Designing a nanobody against a bacterial nucleotidyltransferase

The target was a nucleotidyltransferase from the Bacteroidota/Chlorobiota group.

Target sequence: MDKKYALNIAKRFSAEIKNIISAENVILFGSYAKGNYHKWSDIDIAIIVKNSNFDYFDIYKKLGAITLKLDTRIEPIIMDRTKDYSGFIESIKKEGIVIRS

Starting nanobody, numbered sequentially along the chain: QVQLVETGGGLVQPGGSLRLSCTASGFSISMFWMTWYRQAPGKQRELVAVIRMSGGSTNYTDSVRGRFTISRDNTKNMVYLQMNSLKPEDTAVYYCNVFGNDSWGQGTQVTVSS

A model of the two together, with the target as the first chain:
């Protein structure tokens, strides 16, 4: 039940951000993707982008407005696929649930 | 306009403690994972600690686990690093940043020496 809710929220979030940021992938990860969540768990959503040619702080402000609209437990994180995150993107893709590819 | 300013560094003896502060202006830290990095002379900058948006989840590099504590105060727009049981190996310039950002402030120097 709670995982179905998190998936629904992630899909709605993915739809809402289409006009704000050009995401290559949107991936639900963390406790909801792994199945070890509880009531207060964050809804971790990775936004994979091809490049960071945008105002990083302005985009996060707009993402915050969407989380207030949908669910304040959403924790969005933007990752540029051209940057080194010590394998974090690969881990998310392997263990996460792809919402949009 | 967007600015992160690190303070609280200094000279301390081995076994001592320091508390670093990071003051953010021009944006709210509440939407970001916040980090501390450090760079020792002649070495690459390395991640030290991460704190997630709500402050409930933290992570540390192995060499500081159990000695360092990252914390945040979203209402004051500040991030902290409590450093205990300091070792000469902790000598570095310490930087605060949002996760994923490539722009760095001046940092604050920590020197652990007898």
């Amino acid at each position: 039940m709670d995982k179905k809710y998190a998936l629904n929220i992630a899909k709605r979030f993915s739809a809402e951000i289409k006009n704000i940021i050009s995401a290559e992938n949107v991936i639900l990860f963390g406790s909801y993707a792994k199945g070890n969540y509880h009531k207060w768990s964050d809804i971790d959503i990775a936004i994979i982008v091809k490049n960071s040619n945008f105002d990083y702080f302005d985009i996060y402000k707009k993402l915050g407005a969407i989380t207030l609209k949908l669910d304040t437990r959403i924790e969005p994180i933007i990752m540029d696929r051209t940057k080194d995150y010590s394998g974090f993107i690969e881990s998310i893709k392997k263990e996460g649930i792809v919402i949009r590819s | 306009q967007v600015q992160l300013v690190e303070t609280g560094g200094g000279l301390v003896q081995p076994g001592g403690s320091l508390r670093l502060s990071c003051t953010a202006s021009g944006f709210s830290i509440s939407m970001f994972w916040m980090t501390w990095y450090r760079q020792a002379p002649g070495k690459q900058r390395e991640l030290v600690a991460v704190i997630r948006m709500s402050g409930g989840s933290t992570n540390y590099t192995d060499s500081v686990r159990g000695r360092f504590t990252i914390s945040r105060d979203n209402t004051k727009n500040m991030v902290y690093l409590q450093m205990n049981s300091l070792k000469p190996e902790d000598t570095a310039v310490y930087y605060c940043n949002v996760f994923g950002n490539d722009s760095w402030g001046q940092g604050t120097q920590v020197t652990v020496s007898s």

All structures and binding outcomes described here were computed, not measured.

The first mutant combined F27M and W33Q in the binder's CDR1 loop. Phe27 had rested against target Phe57, while Trp33 touched target Phe29, Ile77 and Phe88 and hydrogen-bonded to Glu75. Relative to the starting design, predicted affinity was sharply lowered. No reliable bound structure emerged. Removing two aromatic rings probably cost hydrophobic contact, though neither substitution was tested alone. The starting design remained the parent, the best sequence so far and the basis for the next mutant.

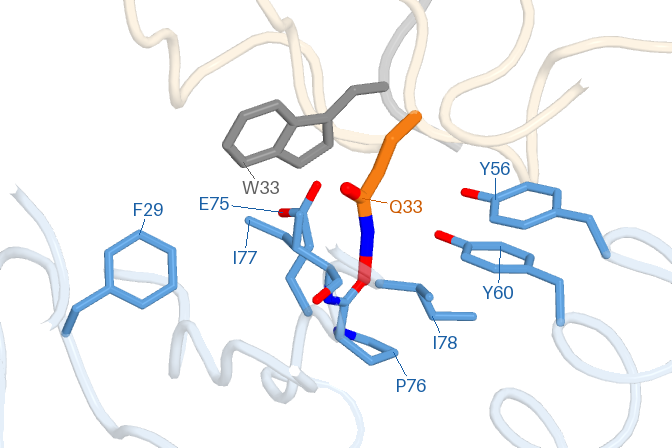
W33Q near target Phe29, Glu75 and Ile77, with the old side chain in gray, the new one in orange and target residues in blue. Only one of the repeated predictions is pictured each time, with dashes for its possible hydrogen bonds; some don't hold up in repeat predictions, and the text doesn't count them.

In CDR2, M53K replaced a methionine that lay against target Glu75 and made a backbone hydrogen bond to it. With this substitution, the modelled association seemed to hold. Lys53 still touched Glu75, but lost the hydrogen bond and formed no salt bridge, so a nearby opposite charge was apparently not enough to help. The parent was kept.

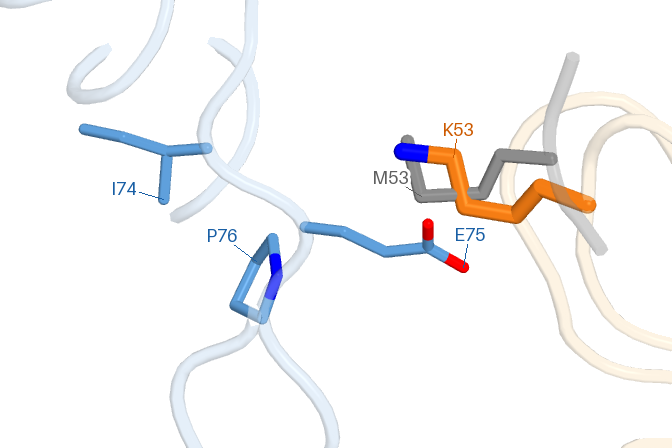
M53K beside target Ile74, Glu75 and Pro76.

G100D altered a CDR3 glycine that only grazed target Tyr56, Lys83 and Tyr85. For this mutant, the predicted strength of binding shrank. Its placement on the target was uncertain, so contacts offered no explanation. Aspartate may have crowded the site or restricted a loop shape that glycine allowed.

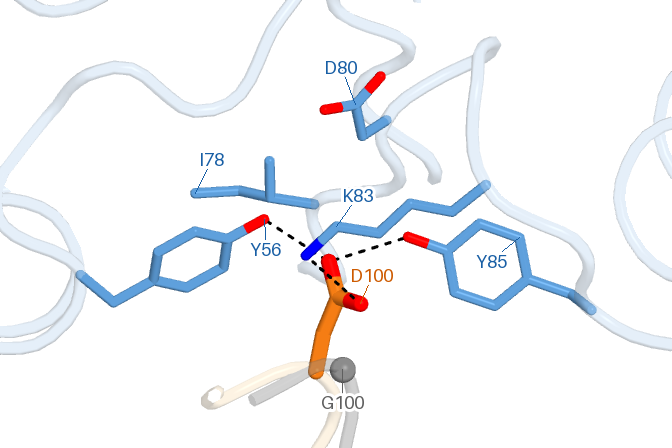
G100D with target Tyr56, Asp80, Lys83 and Tyr85.

R52H and N101A came together. Binder Arg52 had formed salt bridges with target Asp42, Asp44 and Glu75, and binder Asn101 had touched target Phe57. The mutant was predicted to bind far worse, and could not be placed with confidence. Histidine, shorter and mostly uncharged, would be unlikely to keep those bridges, but the alanine may also have contributed.

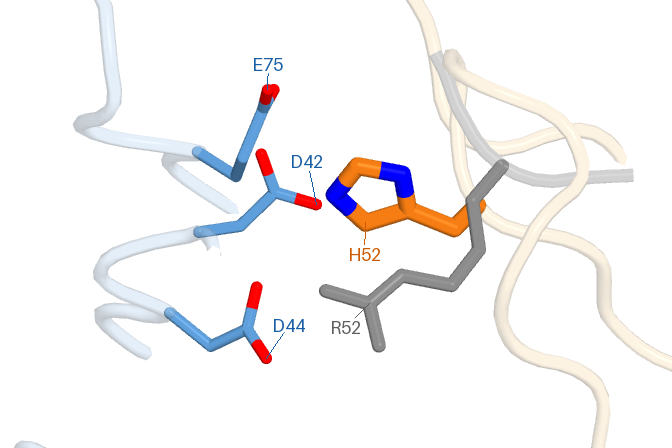
R52H facing target Asp42, Asp44 and Glu75.

F27M returned alongside F99N. Binder Phe27 had contacted target Phe57, while Phe99 in CDR3 sat against target Ile77, Met79 and Tyr85, with a backbone hydrogen bond to Tyr56. The prediction flagged a steep drop in affinity, again without a dependable complex. A small, polar asparagine seemed a poor match for that greasy patch, although its effect could not be separated from that of F27M.

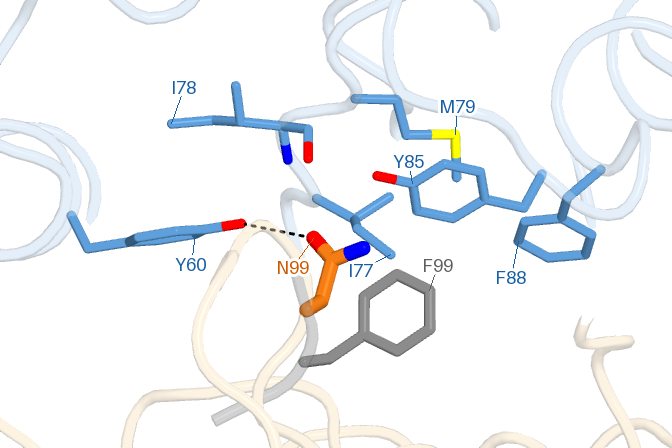
F99N among target Ile77, Met79, Tyr85 and Phe88.

F99Y added a hydroxyl to that same ring beside target Ile77, Met79 and Tyr85. Compared with the parent, computed affinity was raised, and this mutant became the new parent. Tyr99 touched target Ile77, Met79 and Phe88. Binder Val50 and Asn59 also reached Phe88, and binder Trp33 reached Met79. Broader hydrophobic packing plausibly outweighed the hydrogen bonds lost to target Tyr56 and Glu75.

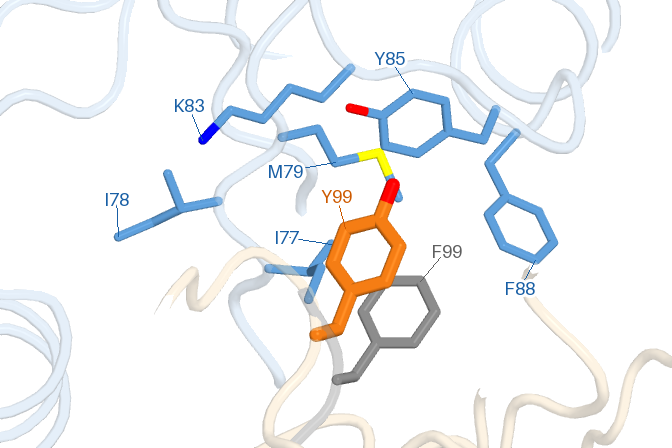
F99Y with target Ile77, Met79, Tyr85 and Phe88.

The next mutant paired M31K in CDR1 with N101T in CDR3. Met31 had brushed target Tyr60 and Gly64, and Asn101 had leaned on target Phe57. With both substitutions, the predicted association seemed to deteriorate. Lys31 found no lasting partner, and Thr101 touched target Tyr56 instead. Either the unpaired charge or the shift away from Phe57 could have been responsible.

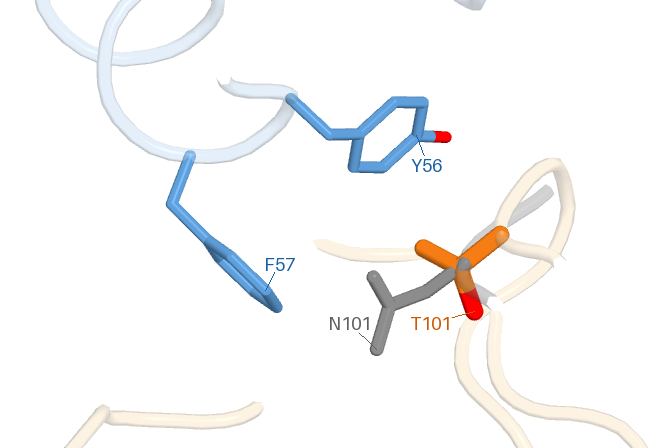
N101T next to target Tyr56 and Phe57.

Y99F and N101S changed the binder tyrosine lying on target Ile77, Met79 and Phe88 and the asparagine on target Phe57. For this pair, computed binding strength fell. Ser101 only skimmed target Tyr56. Phe99 regained its earlier contacts and the binder's hydrogen bonds to target Glu75 returned, but the extra packing by binder Trp33, Val50 and Asn59 vanished, which may have mattered more.

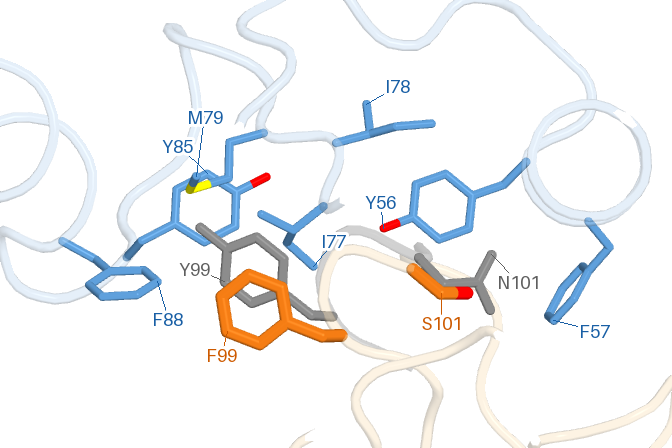
Y99F and N101S with target Tyr56, Phe57, Ile77, Met79 and Phe88.

Y99F was then combined with D102Y, replacing a CDR3 aspartate that formed a salt bridge with target Lys83. This mutant bound worse in the prediction. Tyr102 traded the bridge for packing against target Lys83 and Tyr85 and a hydrogen bond to Tyr85. Binder Trp33, Val50 and Asn59 again lost their extra packing, suggesting that it depended on Tyr99, though the missing charge pair may also have hurt.

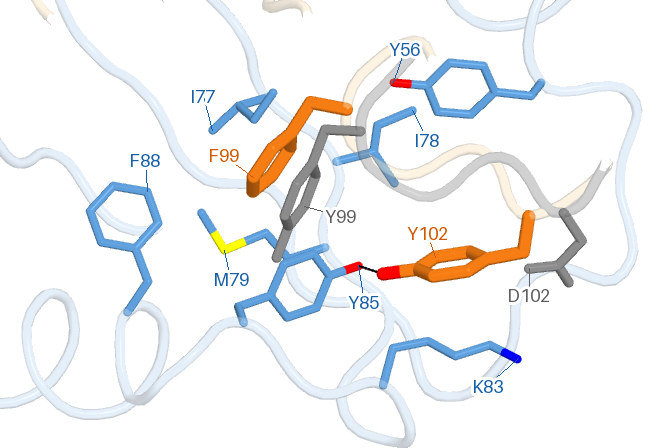
Y99F and D102Y with target Met79, Lys83, Tyr85 and Phe88.

M31W put a large ring where the binder's methionine had lightly touched target Tyr60 and Gly64. Predicted affinity went down. Trp31 settled against Gly64, and binder Trp33 and Met53 regained hydrogen bonds to target Glu75. These added contacts did not explain the decline.

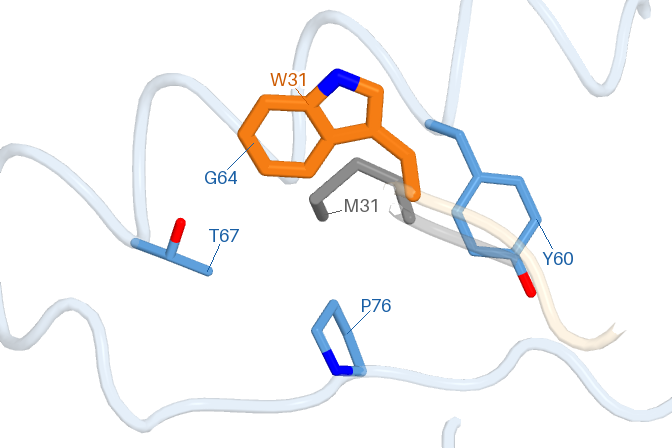
M31W near target Tyr60, Gly64 and Thr67.

R52G and G56S both altered CDR2. In the F99Y parent, Arg52 no longer held its original salt bridges and merely grazed target Phe29, while binder Gly56 had no stable contact. Relative to that parent, predicted affinity was greatly raised, and both substitutions were carried forward.

Gly52 sat lightly by target Glu75, and Ser56 hydrogen-bonded to target Asp42. Binder Trp33 left target Met79, packed against Asp44 and Glu75, and hydrogen-bonded to the backbone of Pro76. Removing a bulky, underused arginine may have let the binder settle against this acidic patch, but the serine's share of the gain was not isolated.

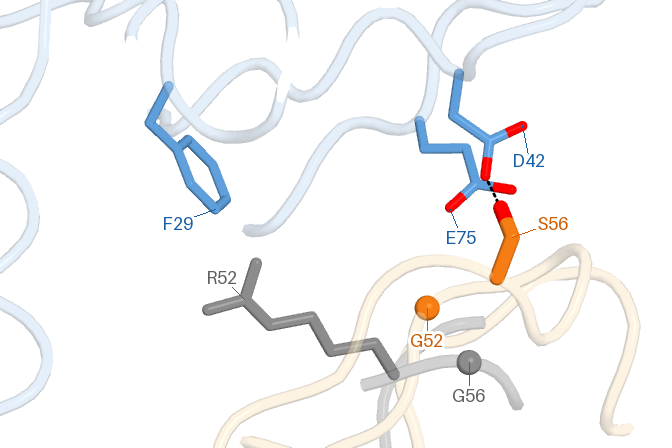
R52G and G56S with target Phe29, Asp42 and Glu75.

S54R replaced a CDR2 serine that hydrogen-bonded to target Asp42 and Glu75. With arginine there, the computed association appeared unchanged, and the parent stayed. Arg54 formed a salt bridge with Asp42, hydrogen-bonded to the backbone of target Thr72, and lay along target Arg73 and Glu75. The cost of immobilizing a long side chain and losing serine's bonds may have cancelled those gains.

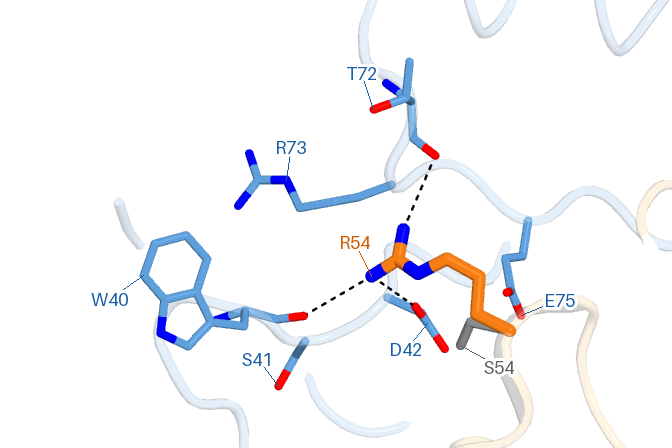
S54R among target Asp42, Thr72, Arg73 and Glu75.

W33Y and Y99W exchanged two of the binder's aromatics. Trp33 had covered target Phe29, Asp44, Glu75 and Ile77 while bonding to the Pro76 backbone, and Tyr99 had covered target Ile77, Met79 and Phe88. For this mutant, predicted binding strength shrank dramatically. Tyr33 hydrogen-bonded to Asp44 and the Glu75 backbone, but lost Phe29 and the bond to Pro76. Trp99 kept the tyrosine's partners, so position 33 looked the likelier cause.

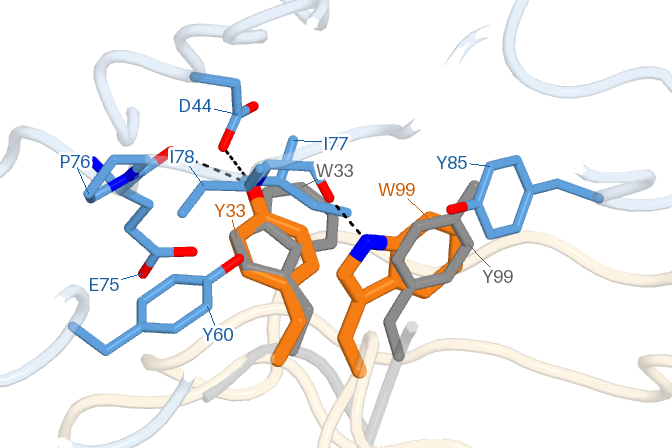
W33Y and Y99W with target Asp44, Glu75, Pro76, Ile77 and Tyr85.

Y99W was also tried alone, on the same patch of target Ile77, Met79 and Phe88. It was predicted to bind about as well as the parent, which was retained. Trp99 added contact with target Tyr85 and a hydrogen bond to the backbone of target Ile78, without evident benefit. Its tolerance here pointed to W33Y as the source of the preceding loss, perhaps because tyrosine could not span the surface that tryptophan covered.

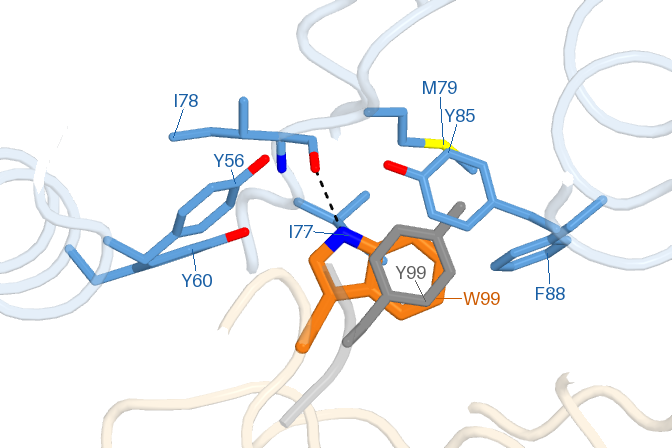
Y99W beside target Ile77, Ile78, Met79, Tyr85 and Phe88.

N101T and D102E changed neighbors in CDR3. By now Asn101 had no consistent partner, while Asp102 still paired with target Lys83. The affinity prediction moved up, and this mutant became the parent. Thr101 packed against target Tyr56 and Glu102 kept the salt bridge, although binder Ser56 lost its bond to target Asp42. Threonine's methyl group or glutamate's longer reach could have helped. N101T had earlier accompanied a decline, but with a different parent and partner substitution.

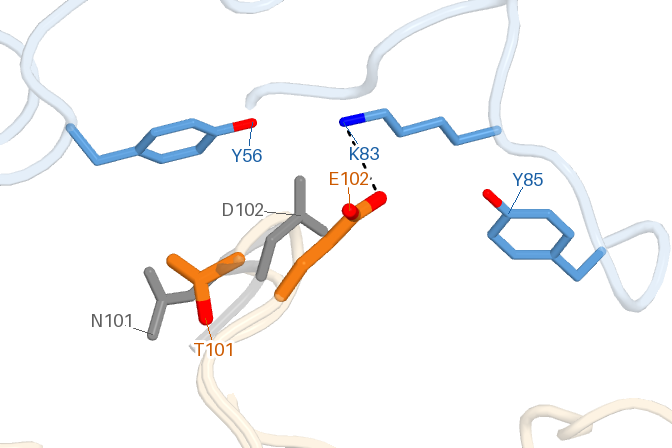
N101T and D102E with target Tyr56, Lys83 and Tyr85.

S57T was paired with G100L. Binder Ser57 had hydrogen-bonded to target Asp44, and binder Gly100 had made a backbone hydrogen bond to target Tyr56. Against the parent, modelled affinity was lowered. Thr57 kept its bond, whereas Leu100 lost the backbone bond and pressed against target Ser52, Tyr56, Ile78, Met79, Asp80 and Lys83. Together with G100D, this suggested that the loop fitted best with glycine, though S57T could not be cleared.

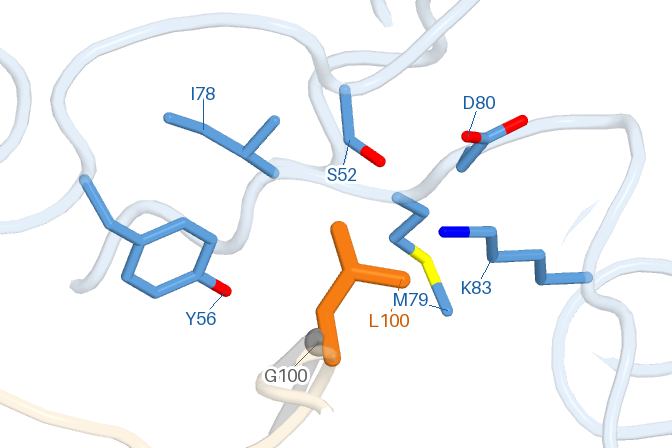
G100L among target Tyr56, Ile78, Met79, Asp80 and Lys83.

G52N and M53R returned to CDR2. Gly52 had scarcely touched target Glu75, while Met53 lay against target Tyr60, Glu75 and Pro76. With these substitutions, the predicted association seemed to deteriorate severely. Asn52 hydrogen-bonded to target Asp42 and Asp44, and Arg53 formed a salt bridge with Glu75. However, the packing against Tyr60 and Pro76 disappeared, as did a bond from binder Ser54 to Glu75. The new polar contacts may not have repaid those losses and the cost of shedding water.

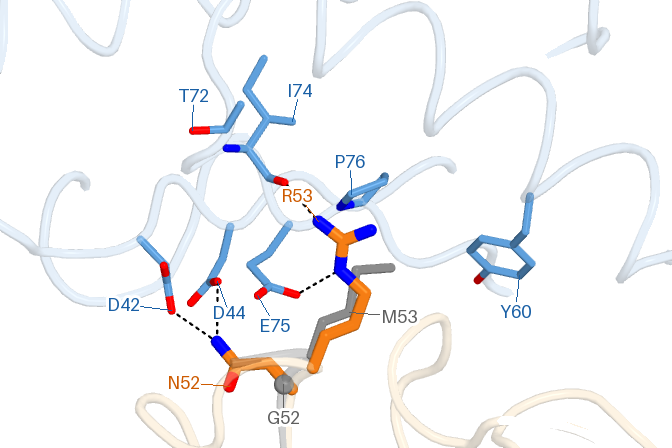
G52N and M53R with target Asp42, Asp44, Tyr60, Glu75 and Pro76.

M31R replaced the CDR1 methionine, now in faint contact with target Tyr60 and Lys61. For this mutant, the expected strength of binding persisted, and the parent was kept. Arg31 hydrogen-bonded to target Thr67, perhaps too near the exposed edge of the interface to add much.

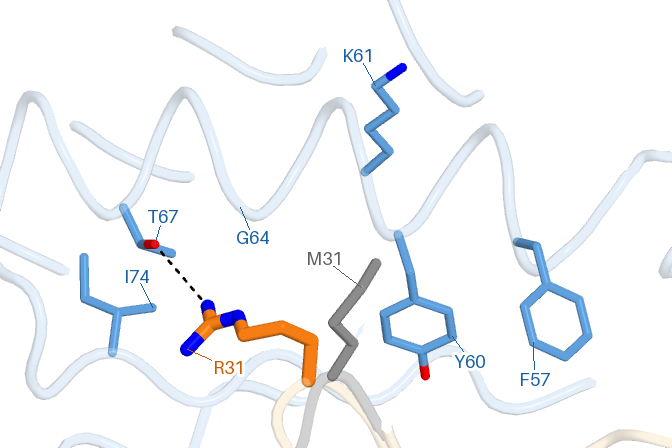
M31R near target Tyr60, Lys61 and Thr67.

S56A removed the hydroxyl from a binder serine that now only brushed target Asp42. The mutant was predicted to bind about equally well and was not adopted. Ala56 made the same glancing contact, suggesting that the hydroxyl was dispensable in this parent.

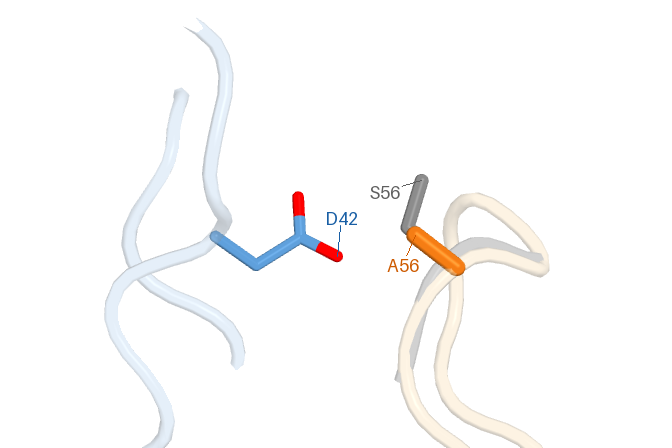
S56A beside target Asp42.

The best design overall carried R52G, G56S, F99Y, N101T and D102E. It was predicted to bind far better than the starting nanobody, with a confidently modelled interface.

Final sequence: QVQLVETGGGLVQPGGSLRLSCTASGFSISMFWMTWYRQAPGKQRELVAVIGMSGSSTNYTDSVRGRFTISRDNTKNMVYLQMNSLKPEDTAVYYCNVYGTESWGQGTQVTVSS

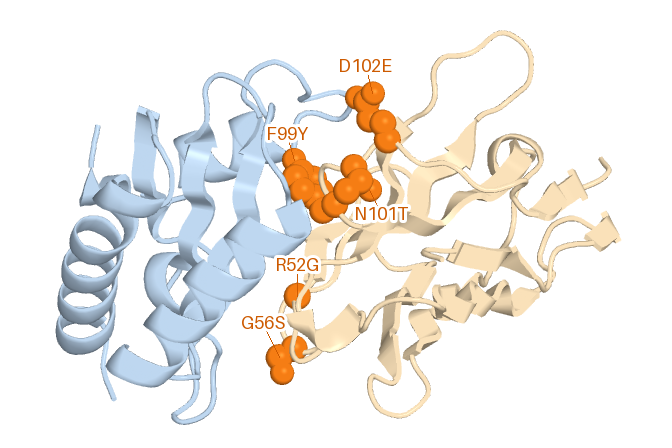
The whole final complex, with the target in pale blue, the binder in pale orange and side chains that differ from the start as orange spheres.

For this target, the predictions favored a binder built around two aromatics. Position 33 preferred tryptophan, spanning target Phe29, Asp44, Glu75 and Ile77. Position 99 did best with tyrosine or tryptophan against target Ile77, Met79 and Phe88. Around them, binder Val2, Phe27 and Phe32 covered target Phe57, and binder Val50 and Asn59 met target Phe88, though none of these was tested alone.

At the target's acidic patch of Asp42, Asp44 and Glu75, the favored CDR2 was compact, with Gly52 leaving room, Ser54 and Ser57 supplying hydrogen bonds, and Met53 packing alongside. The favored CDR3 had Gly100 and Thr101 against target Tyr56 and an acidic residue at 102 facing target Lys83. Binder position 56 accepted serine or alanine, and position 31 methionine or arginine.

The predictions argued against shrinking the main aromatics, adding a side chain at position 100 or placing tryptophan at 31, although some of that evidence came from paired substitutions. They also gave no reward for adding positive charge opposite the acidic patch, even when a new salt bridge formed.